Designing a minibinder against Micromonospora adenylate kinase

A methionine sits in the middle of this site on Micromonospora adenylate kinase, with small hydrophobic residues beside it and several arginines around the edges. The binder is a 64-residue helical miniprotein. All structures and binding outcomes here come from computation, and none has been measured.

Target sequence: MRRRIAVLAEPGVYDAWGAATLLGATVRLPAHNVGDLARAAVRSGSAWGRRFTGHMQAGELIPEEVLAEFVADTLDRSPVGWVLFGHPRTVRHAELLAAHGHAPDTVIQVTFDEDRIDRDWRLTARRAELPHLLAEHRLHTAALRAFYRNVDAFHAVPQHGSVEELAADLQAVVTRPVIRGTSPEPHPRPT

Starting binder: MNKEKIKELSKLFTKAIIDPVKDEELIKKFKKLAKKFGTKEAKYVLNKIFPDFIDEETIKKLFQ

Folding the sequences together gives this model.
């Protein structure tokens, strides 16, 4: 059974974190939102929070190594497995996550269904900009997707409906049998 | 993009995160800062310096 799950979201997808928490509840794995955890560390003034504050006040992105140590510390306390949201964002994050012993066995990219642009009222204000944002995001995440595809961990799941329906689609990926062998071509069969 | 304006705005966003307020109030503080310093600069700082703290959905709420 898959027990180390990362959930990523494209622009236009709504409440993917909500779907990740529903997934975690259903498969009995703790769910971790890295953004929530990082903000909490800053607010509490912990050692981690003080490191983050130093970089941000200097106008600097958190170094990938520092962030990976923070995430790894969290995941070390979840030995049964986890659902991770908000990380990894880069190939270097993915490499460091693996180096700390926390390589996800399942990475699910929640994709925006472009057919929804004209019919989804939540997107009315974003209709003109969203195709560009999607193309730009897909360009910048291609290396990360390839990284996980190369180790047969990558899955794509379109968001067609409610958060509950998305969570059910995520569950279907997590519970789907994995067949390893002499397959000549990795070919995901989601949906 | 003005380098010193970016650094000043990054310091102000950091102070807003440090304040012991709920996340709903954090969004309001970020909107006020974005209005004061400019939408373009605020988007740059949040997307380039804060992506590990503020997700893309939240950033979009600030500018809708």
């Amino acid at each position: 059974m898959r027990r180390r799950i990362a959930v990523l979201a494209e622009p236009g997808v709504y409440d993917a974190w909500g779907a990740a928490t529903l997934l975690g509840a259903t498969v009995r794995l703790p769910a971790h939102n890295v953004g929530d955890l990082a903000r909490a560390a800053v607010r509490s003034g912990s050692a981690w929070g003080r490191r983050f504050t130093g970089h941000m006040q200097a106008g600097e992105l958190i170094p990938e190594e520092v962030l990976a140590e923070f995430v790894a510390d969290t995941l070390d306390r979840s030995p049964v497995g986890w659902v991770l949201f908000g990380h990894p964002r880069t190939v270097r994050h993915a490499e460091l996550l693996a180096a700390h012993g926390h390589a996800p066995d399942t990475v699910i990219q929640v994709t925006f269904d472009e057919d929804r642009i004209d019919r989804d009222w939540r997107l009315t204000a974003r209709r003109a900009e969203l195709p560009h944002l999607l193309a730009e995001h897909r360009l910048h995440t291609a290396a990360l997707r390839a990284f996980y595809r190369n180790v047969d961990a990558f899955h794509a799941v379109p968001q067609h409906g409610s958060v509950e329906e998305l969570a059910a689609d995520l569950q279907a990926v997590v519970t789907r049998p994995v067949i390893r062998g002499t397959s000549p071509e990795p070919h995901p069969r989601p949906t | 993009m003005n380098k010193e304006k970016i650094k000043e705005l990054s310091k102000l966003f950091t102070k807003a995160i440090i304040d012991p307020v709920k996340d709903e109030e954090l969004i309001k503080k970020f909107k006020k800062l974005a209005k004061k310093f400019g939408t373009k600069e605020a988007k740059y700082v949040l997307n380039k310096i804060f992506p590990d703290f503020i997700d893309e959905e939240t950033i979009k709420k600030l500018f809708q």

In the starting model, binder F53 reaches from a loop into a pocket formed by that methionine, target M56, along with target A38, R39, V42, F52 and I62. The binder's first helix lies alongside, and its fourth approaches target P11 and R126. Each variant is compared with the template, meaning the best design so far, and all changes are to the binder.

Variant 1. So here's the deal with I54T+E56Y: predicted binding is far worse. In the template, loop residue I54 only grazes target R39, while E56 on helix 4 rests against target P11 and forms a salt bridge with target R126. Tyrosine cannot keep that charge pairing, but the variant has no reliable docked model to show which change matters.

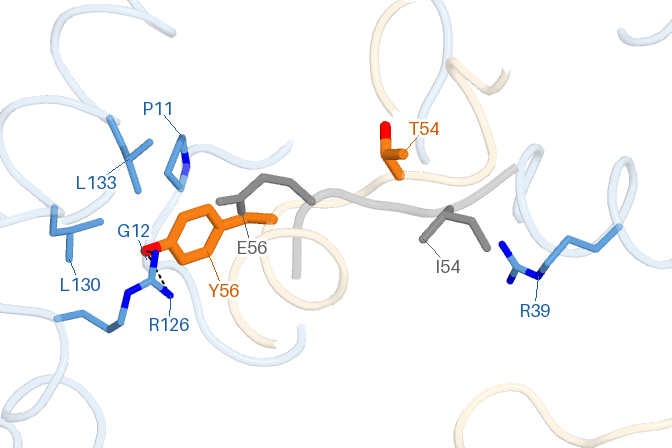
E56Y and I54T near target P11, R39 and R126, with old side chains in gray, new ones in orange and target residues in blue. The close-ups each come from a single predicted structure, whose polar contacts are dashed; the description keeps to bonds found in a majority of the models.

Variant 2. Engineered into the template, D19Q+F50I is predicted to loosen binding drastically. D19 on helix 1 hardly reaches target R43, whereas loop residue F50 lies against target M56. Aromatic rings pair well with methionine, so losing the ring is my first suspect, though the complex is too uncertain to confirm it.

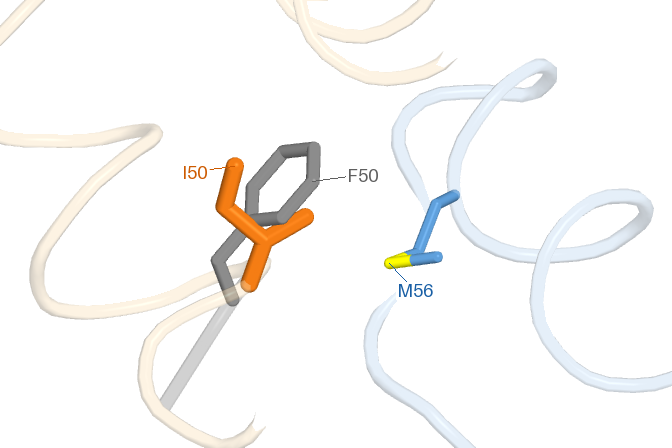
F50I beside target M56.

Variant 3. Bottom line on L26V+F50W: poorer predicted binding. On helix 2, L26 skims target R39 and R43, and valine skims only R43. W50 keeps the contact with target M56, but binder T14 loses its own, perhaps because the larger ring disturbs the fit around the methionine.

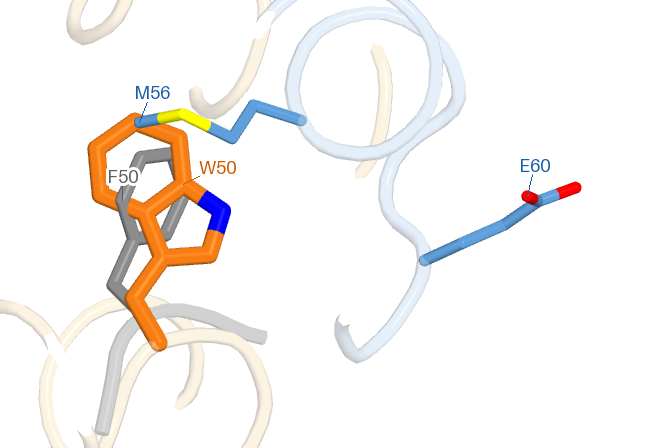
F50W with target M56 and E60.

Variant 4. The effect of K11Y+I54M on modelled binding is detrimental. Y11 on helix 1 leans on target Q57 as the lysine does, and M54 stays as marginal to target R39 as the isoleucine. Binder D23 loses its salt bridge with target R43, but otherwise the contacts offer little explanation.

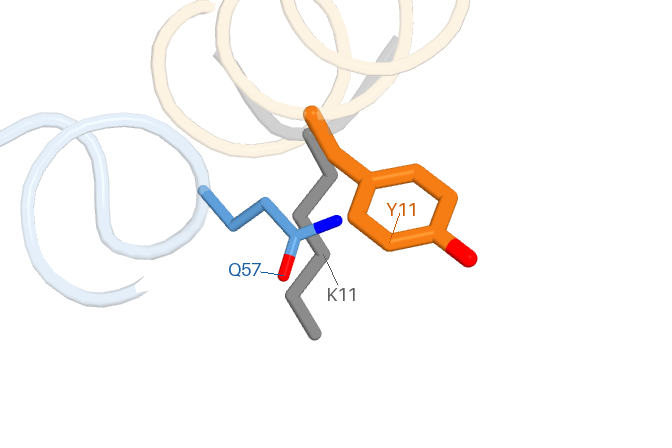
K11Y beside target Q57.

Variant 5. If the binder is given K7N+L26F, it is expected to bind worse. K7 on helix 1 rests on target A58, while the shorter asparagine only brushes A58 and G59. F26 gains real contact with target R39, but two salt bridges disappear: binder D23 to target R43, and binder E56 to target R126. Those losses may outweigh the gain.

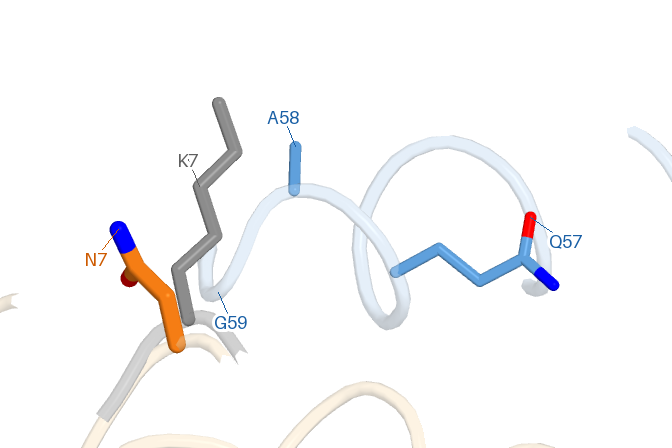
K7N near target Q57, A58 and G59.

Variant 6. Here's the deal with I17Q+I18H: the prediction is much weaker binding, with no dependable pose. Both helix 1 isoleucines cover target V42, and I17 also contacts target R39 and makes a backbone hydrogen bond to target R43. Two polar replacements probably suit this hydrophobic patch poorly.

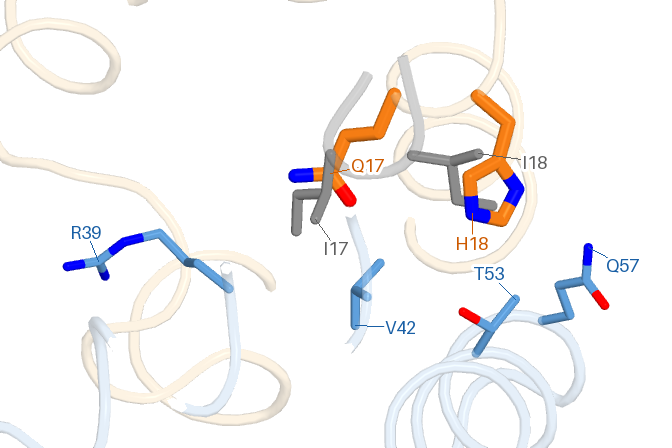
I17Q and I18H near target R39, V42, T53 and Q57.

Variant 7. Built into the template, K48M+E57L sharply weakens predicted binding, and the binder cannot be placed with confidence. K48 on helix 3 has only glancing contact with target L61, as does E57 on helix 4 with target Y14 and D15. Such light contacts don't explain so large a drop.

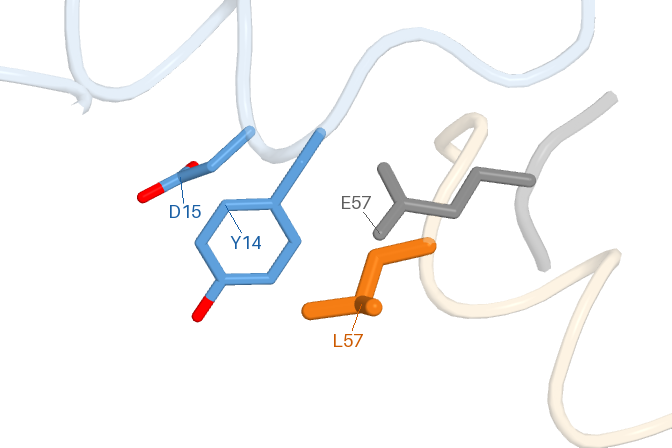
E57L near target Y14 and D15.

Variant 8. The verdict on I17V+D52I: poorer computed binding. V17 keeps target V42 and the backbone hydrogen bond to target R43, but loses target R39. Loop residue D52 touches target L67 and pairs with target R89, whereas isoleucine trades that salt bridge for contacts with target V34 and A38. The pose shifts and other contacts go, so the added hydrophobic surface apparently fails to cover the cost.

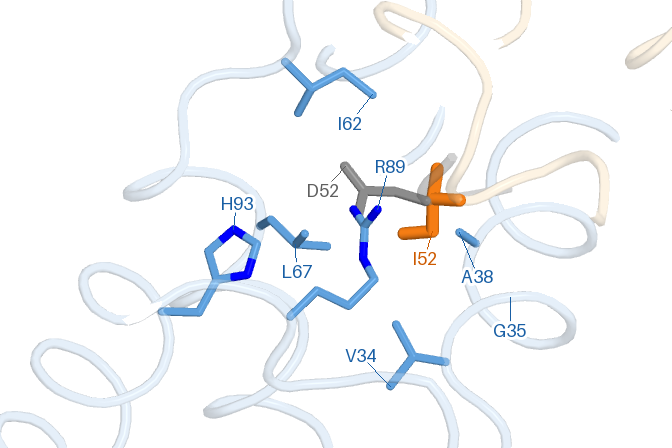
D52I among target V34, A38, L67 and R89.

Variant 9. The predicted effect of S10G+I49K is about neutral. Position 10, on helix 1, is peripheral with either residue. I49 on helix 3 sits against target G59 and E60, which lysine merely skirts. Gains elsewhere, including a hydrogen bond from binder Y44 to target E136, may offset losses such as binder T14 against target Q57. The template stays as it is.

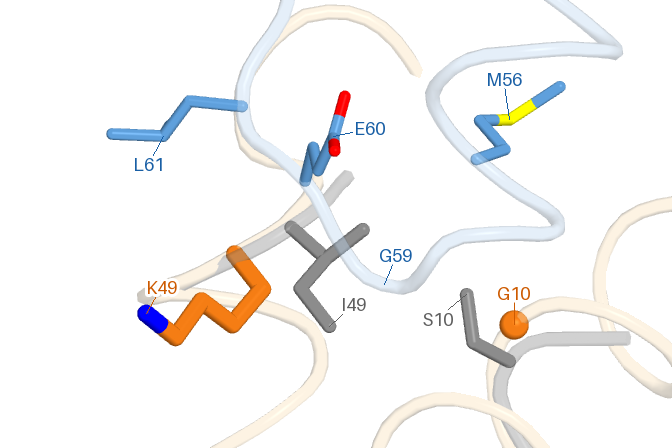
I49K and S10G near target M56, G59, E60 and L61.

Variant 10. Give the binder I49T+F50Y and it is predicted to bind far worse. Threonine shrinks the side chain facing target G59 and E60, and tyrosine adds a hydroxyl to the ring on target M56. Burying polar groups there could be costly, but no trustworthy pose emerges to test the idea.

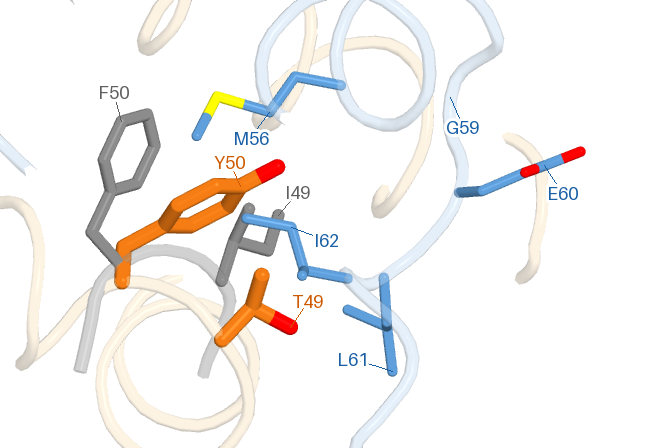
I49T and F50Y near target M56, G59, E60 and I62.

Variant 11. The story with K48L+F53I is much worse predicted binding and no settled placement. K48 is only at the fringe of target L61, but F53 fills the pocket by target M56 and makes a backbone hydrogen bond to target R39. A shorter, branched isoleucine probably cannot fill the same space, although K48L may contribute too.

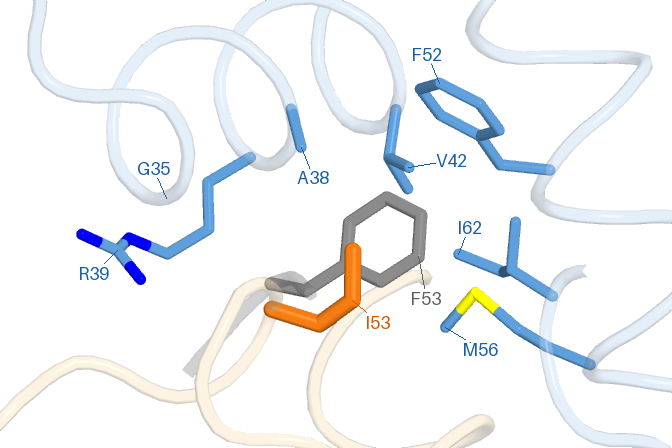
F53I among target A38, R39, V42, F52, M56 and I62.

Variant 12. Introduced into the template, I49F+K60Y leaves predicted binding about the same, so neither change is kept. F49 gives up target G59 and E60 and just grazes target L61. On helix 4, K60 lies against target R126, positive against positive, and tyrosine keeps the contact without the repulsion. That relief may balance the lost packing.

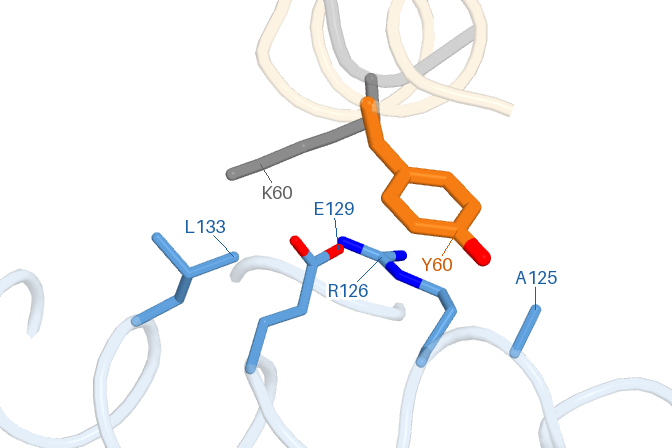
K60Y near target A125, R126 and E129.

Variant 13. Bottom line on S10G+I54L: weaker modelled binding. Both positions remain marginal, 10 near target M56 and 54 near target R39, and binder D23 again loses target R43. S10G also appears in the neutral variant 9, which casts some suspicion on I54L, but the contacts don't show why.

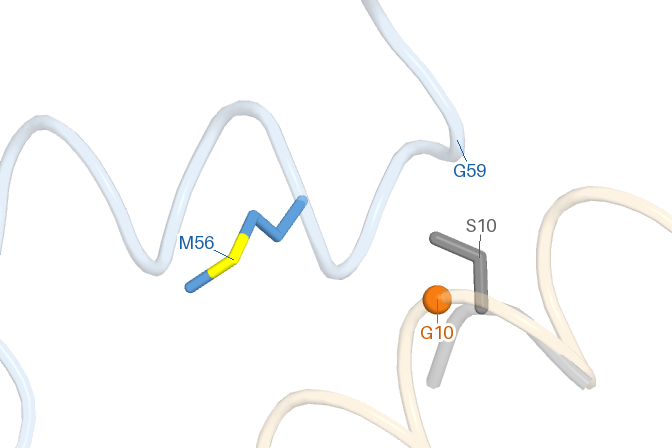
S10G near target M56 and G59.

Variant 14. The effect of E56L+K60Q on predicted binding is favorable, and this becomes the template. L56 gives up the salt bridge with target R126 and lies against target E10 and P11. Q60 keeps its contact with R126, drops the like-charge repulsion and also reaches P11. Neutral side chains plausibly suit this proline and arginine patch, though the credit can't be divided. Binder D23 loses target R43 here too, so that bridge looks dispensable.

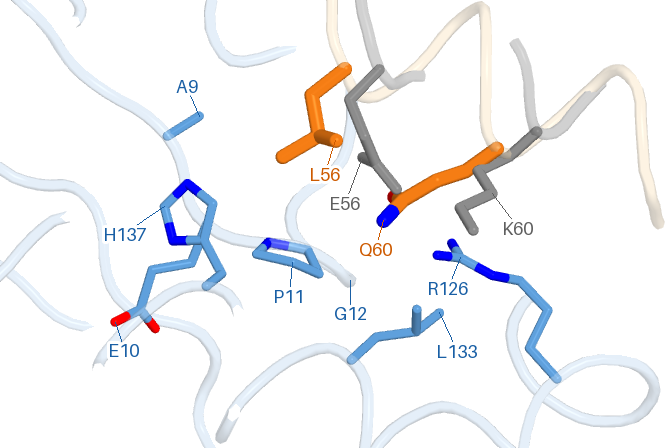
K60Q and E56L near target E10, P11, G12 and R126.

Variant 15. If the new template is given P20N+I49L, it is expected to bind better, and both changes carry forward. Loop residue P20 scarcely meets target R43, while N20 makes a backbone hydrogen bond to it. L49 keeps target G59 but lets go of target E60. The added hydrogen bond is a plausible source of the gain, though neither change is tested alone.

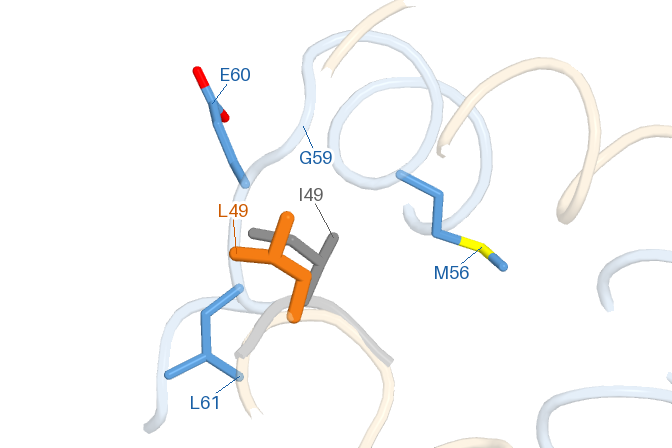
I49L near target G59, E60 and L61.

Variant 16. Here's how F53A+D55I fares: predicted binding is far worse, with no credible docking. Alanine removes the ring that contacts target A38, R39, F52, M56 and I62, while loop residue D55 is only a distant neighbor of target F85. Together with variant 11, this suggests the pocket needs a large occupant.

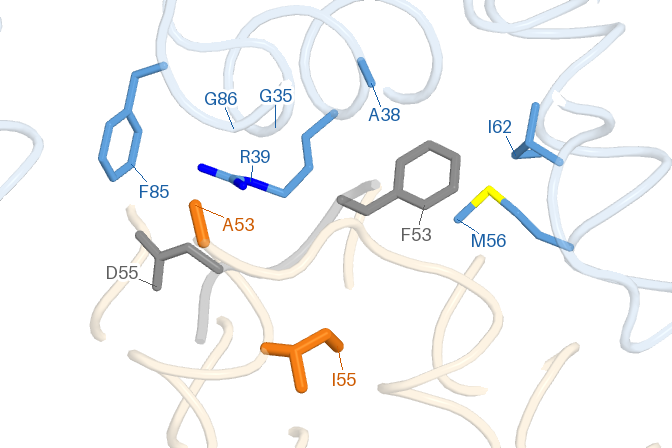
F53A and D55I, laid onto the earlier design's pose, near target A38, R39, M56, I62 and F85.

Variant 17. Added to the template, V21Y+L49Q greatly loosens predicted binding. Loop position 21 remains at the edge of target R43, and Q49 still meets target G59. The losses are elsewhere: binder I17 and N20 both lose their backbone hydrogen bonds to target R43, and binder K11 leaves target Q57. The bulky tyrosine may disturb the neighboring backbone, but that is an inference.

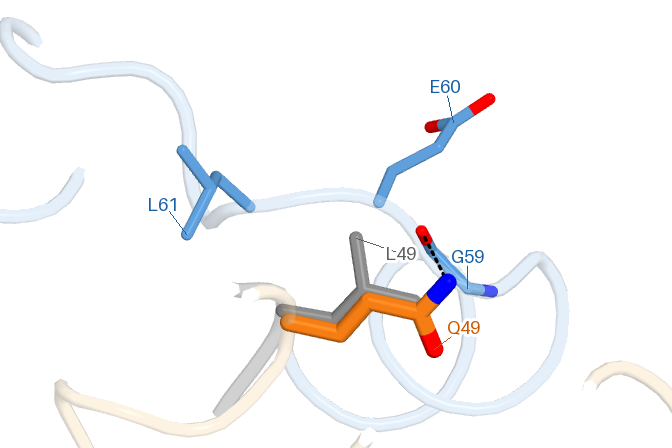
L49Q near target G59, E60 and L61.

Variant 18. The upshot of F50W+D55N: poorer predicted binding. W50 keeps target M56, adds target I62 and hydrogen bonds to the backbone of target E60, while position 55 stays peripheral to target F85. Binder P51 loses target L61. As in variant 3, tryptophan comes with a neighbor's lost contact, so its bulk may cost more than its new contacts return.

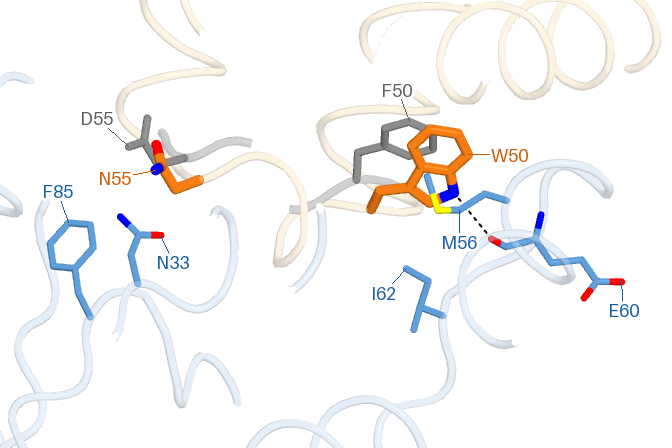
F50W and D55N near target M56, E60, I62 and F85.

The best design overall is variant 15, carrying P20N+I49L+E56L+K60Q. It is predicted to bind far better than the start, and its interface is modelled with confidence.

Final binder: MNKEKIKELSKLFTKAIIDNVKDEELIKKFKKLAKKFGTKEAKYVLNKLFPDFIDLETIQKLFQ

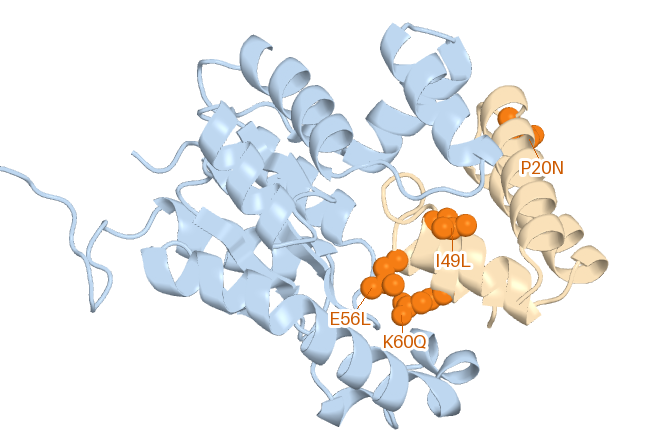
The final complex, with the target in pale blue, the binder in pale orange and side chains that differ from the start as orange spheres.

So what does this target want? With the caveat that every change comes paired with another, the predictions favor a hydrophobic center: binder F53 in the pocket, F50 against target M56, and I17 and I18 over target V42. Around it, they favor an acidic D52 paired with target R89, D23 paired with target R39, and backbone hydrogen bonds from binder 17 and 20 to target R43. Near target P11 and R126 they favor neutral residues, with leucine at binder 56 and glutamine at 60, which in the final model hydrogen bonds to R126 and the backbone of target G12. Binder 49, beside target G59, is less clear-cut: leucine is in the best design, and lysine and phenylalanine appear in neutral variants.

The predictions argue against shrinking binder F53, swapping F50 even for another aromatic, or making 17 and 18 polar. Be wary of lightly contacting positions too, since every variant that alters binder K48, I54 or D55 has weaker predicted binding.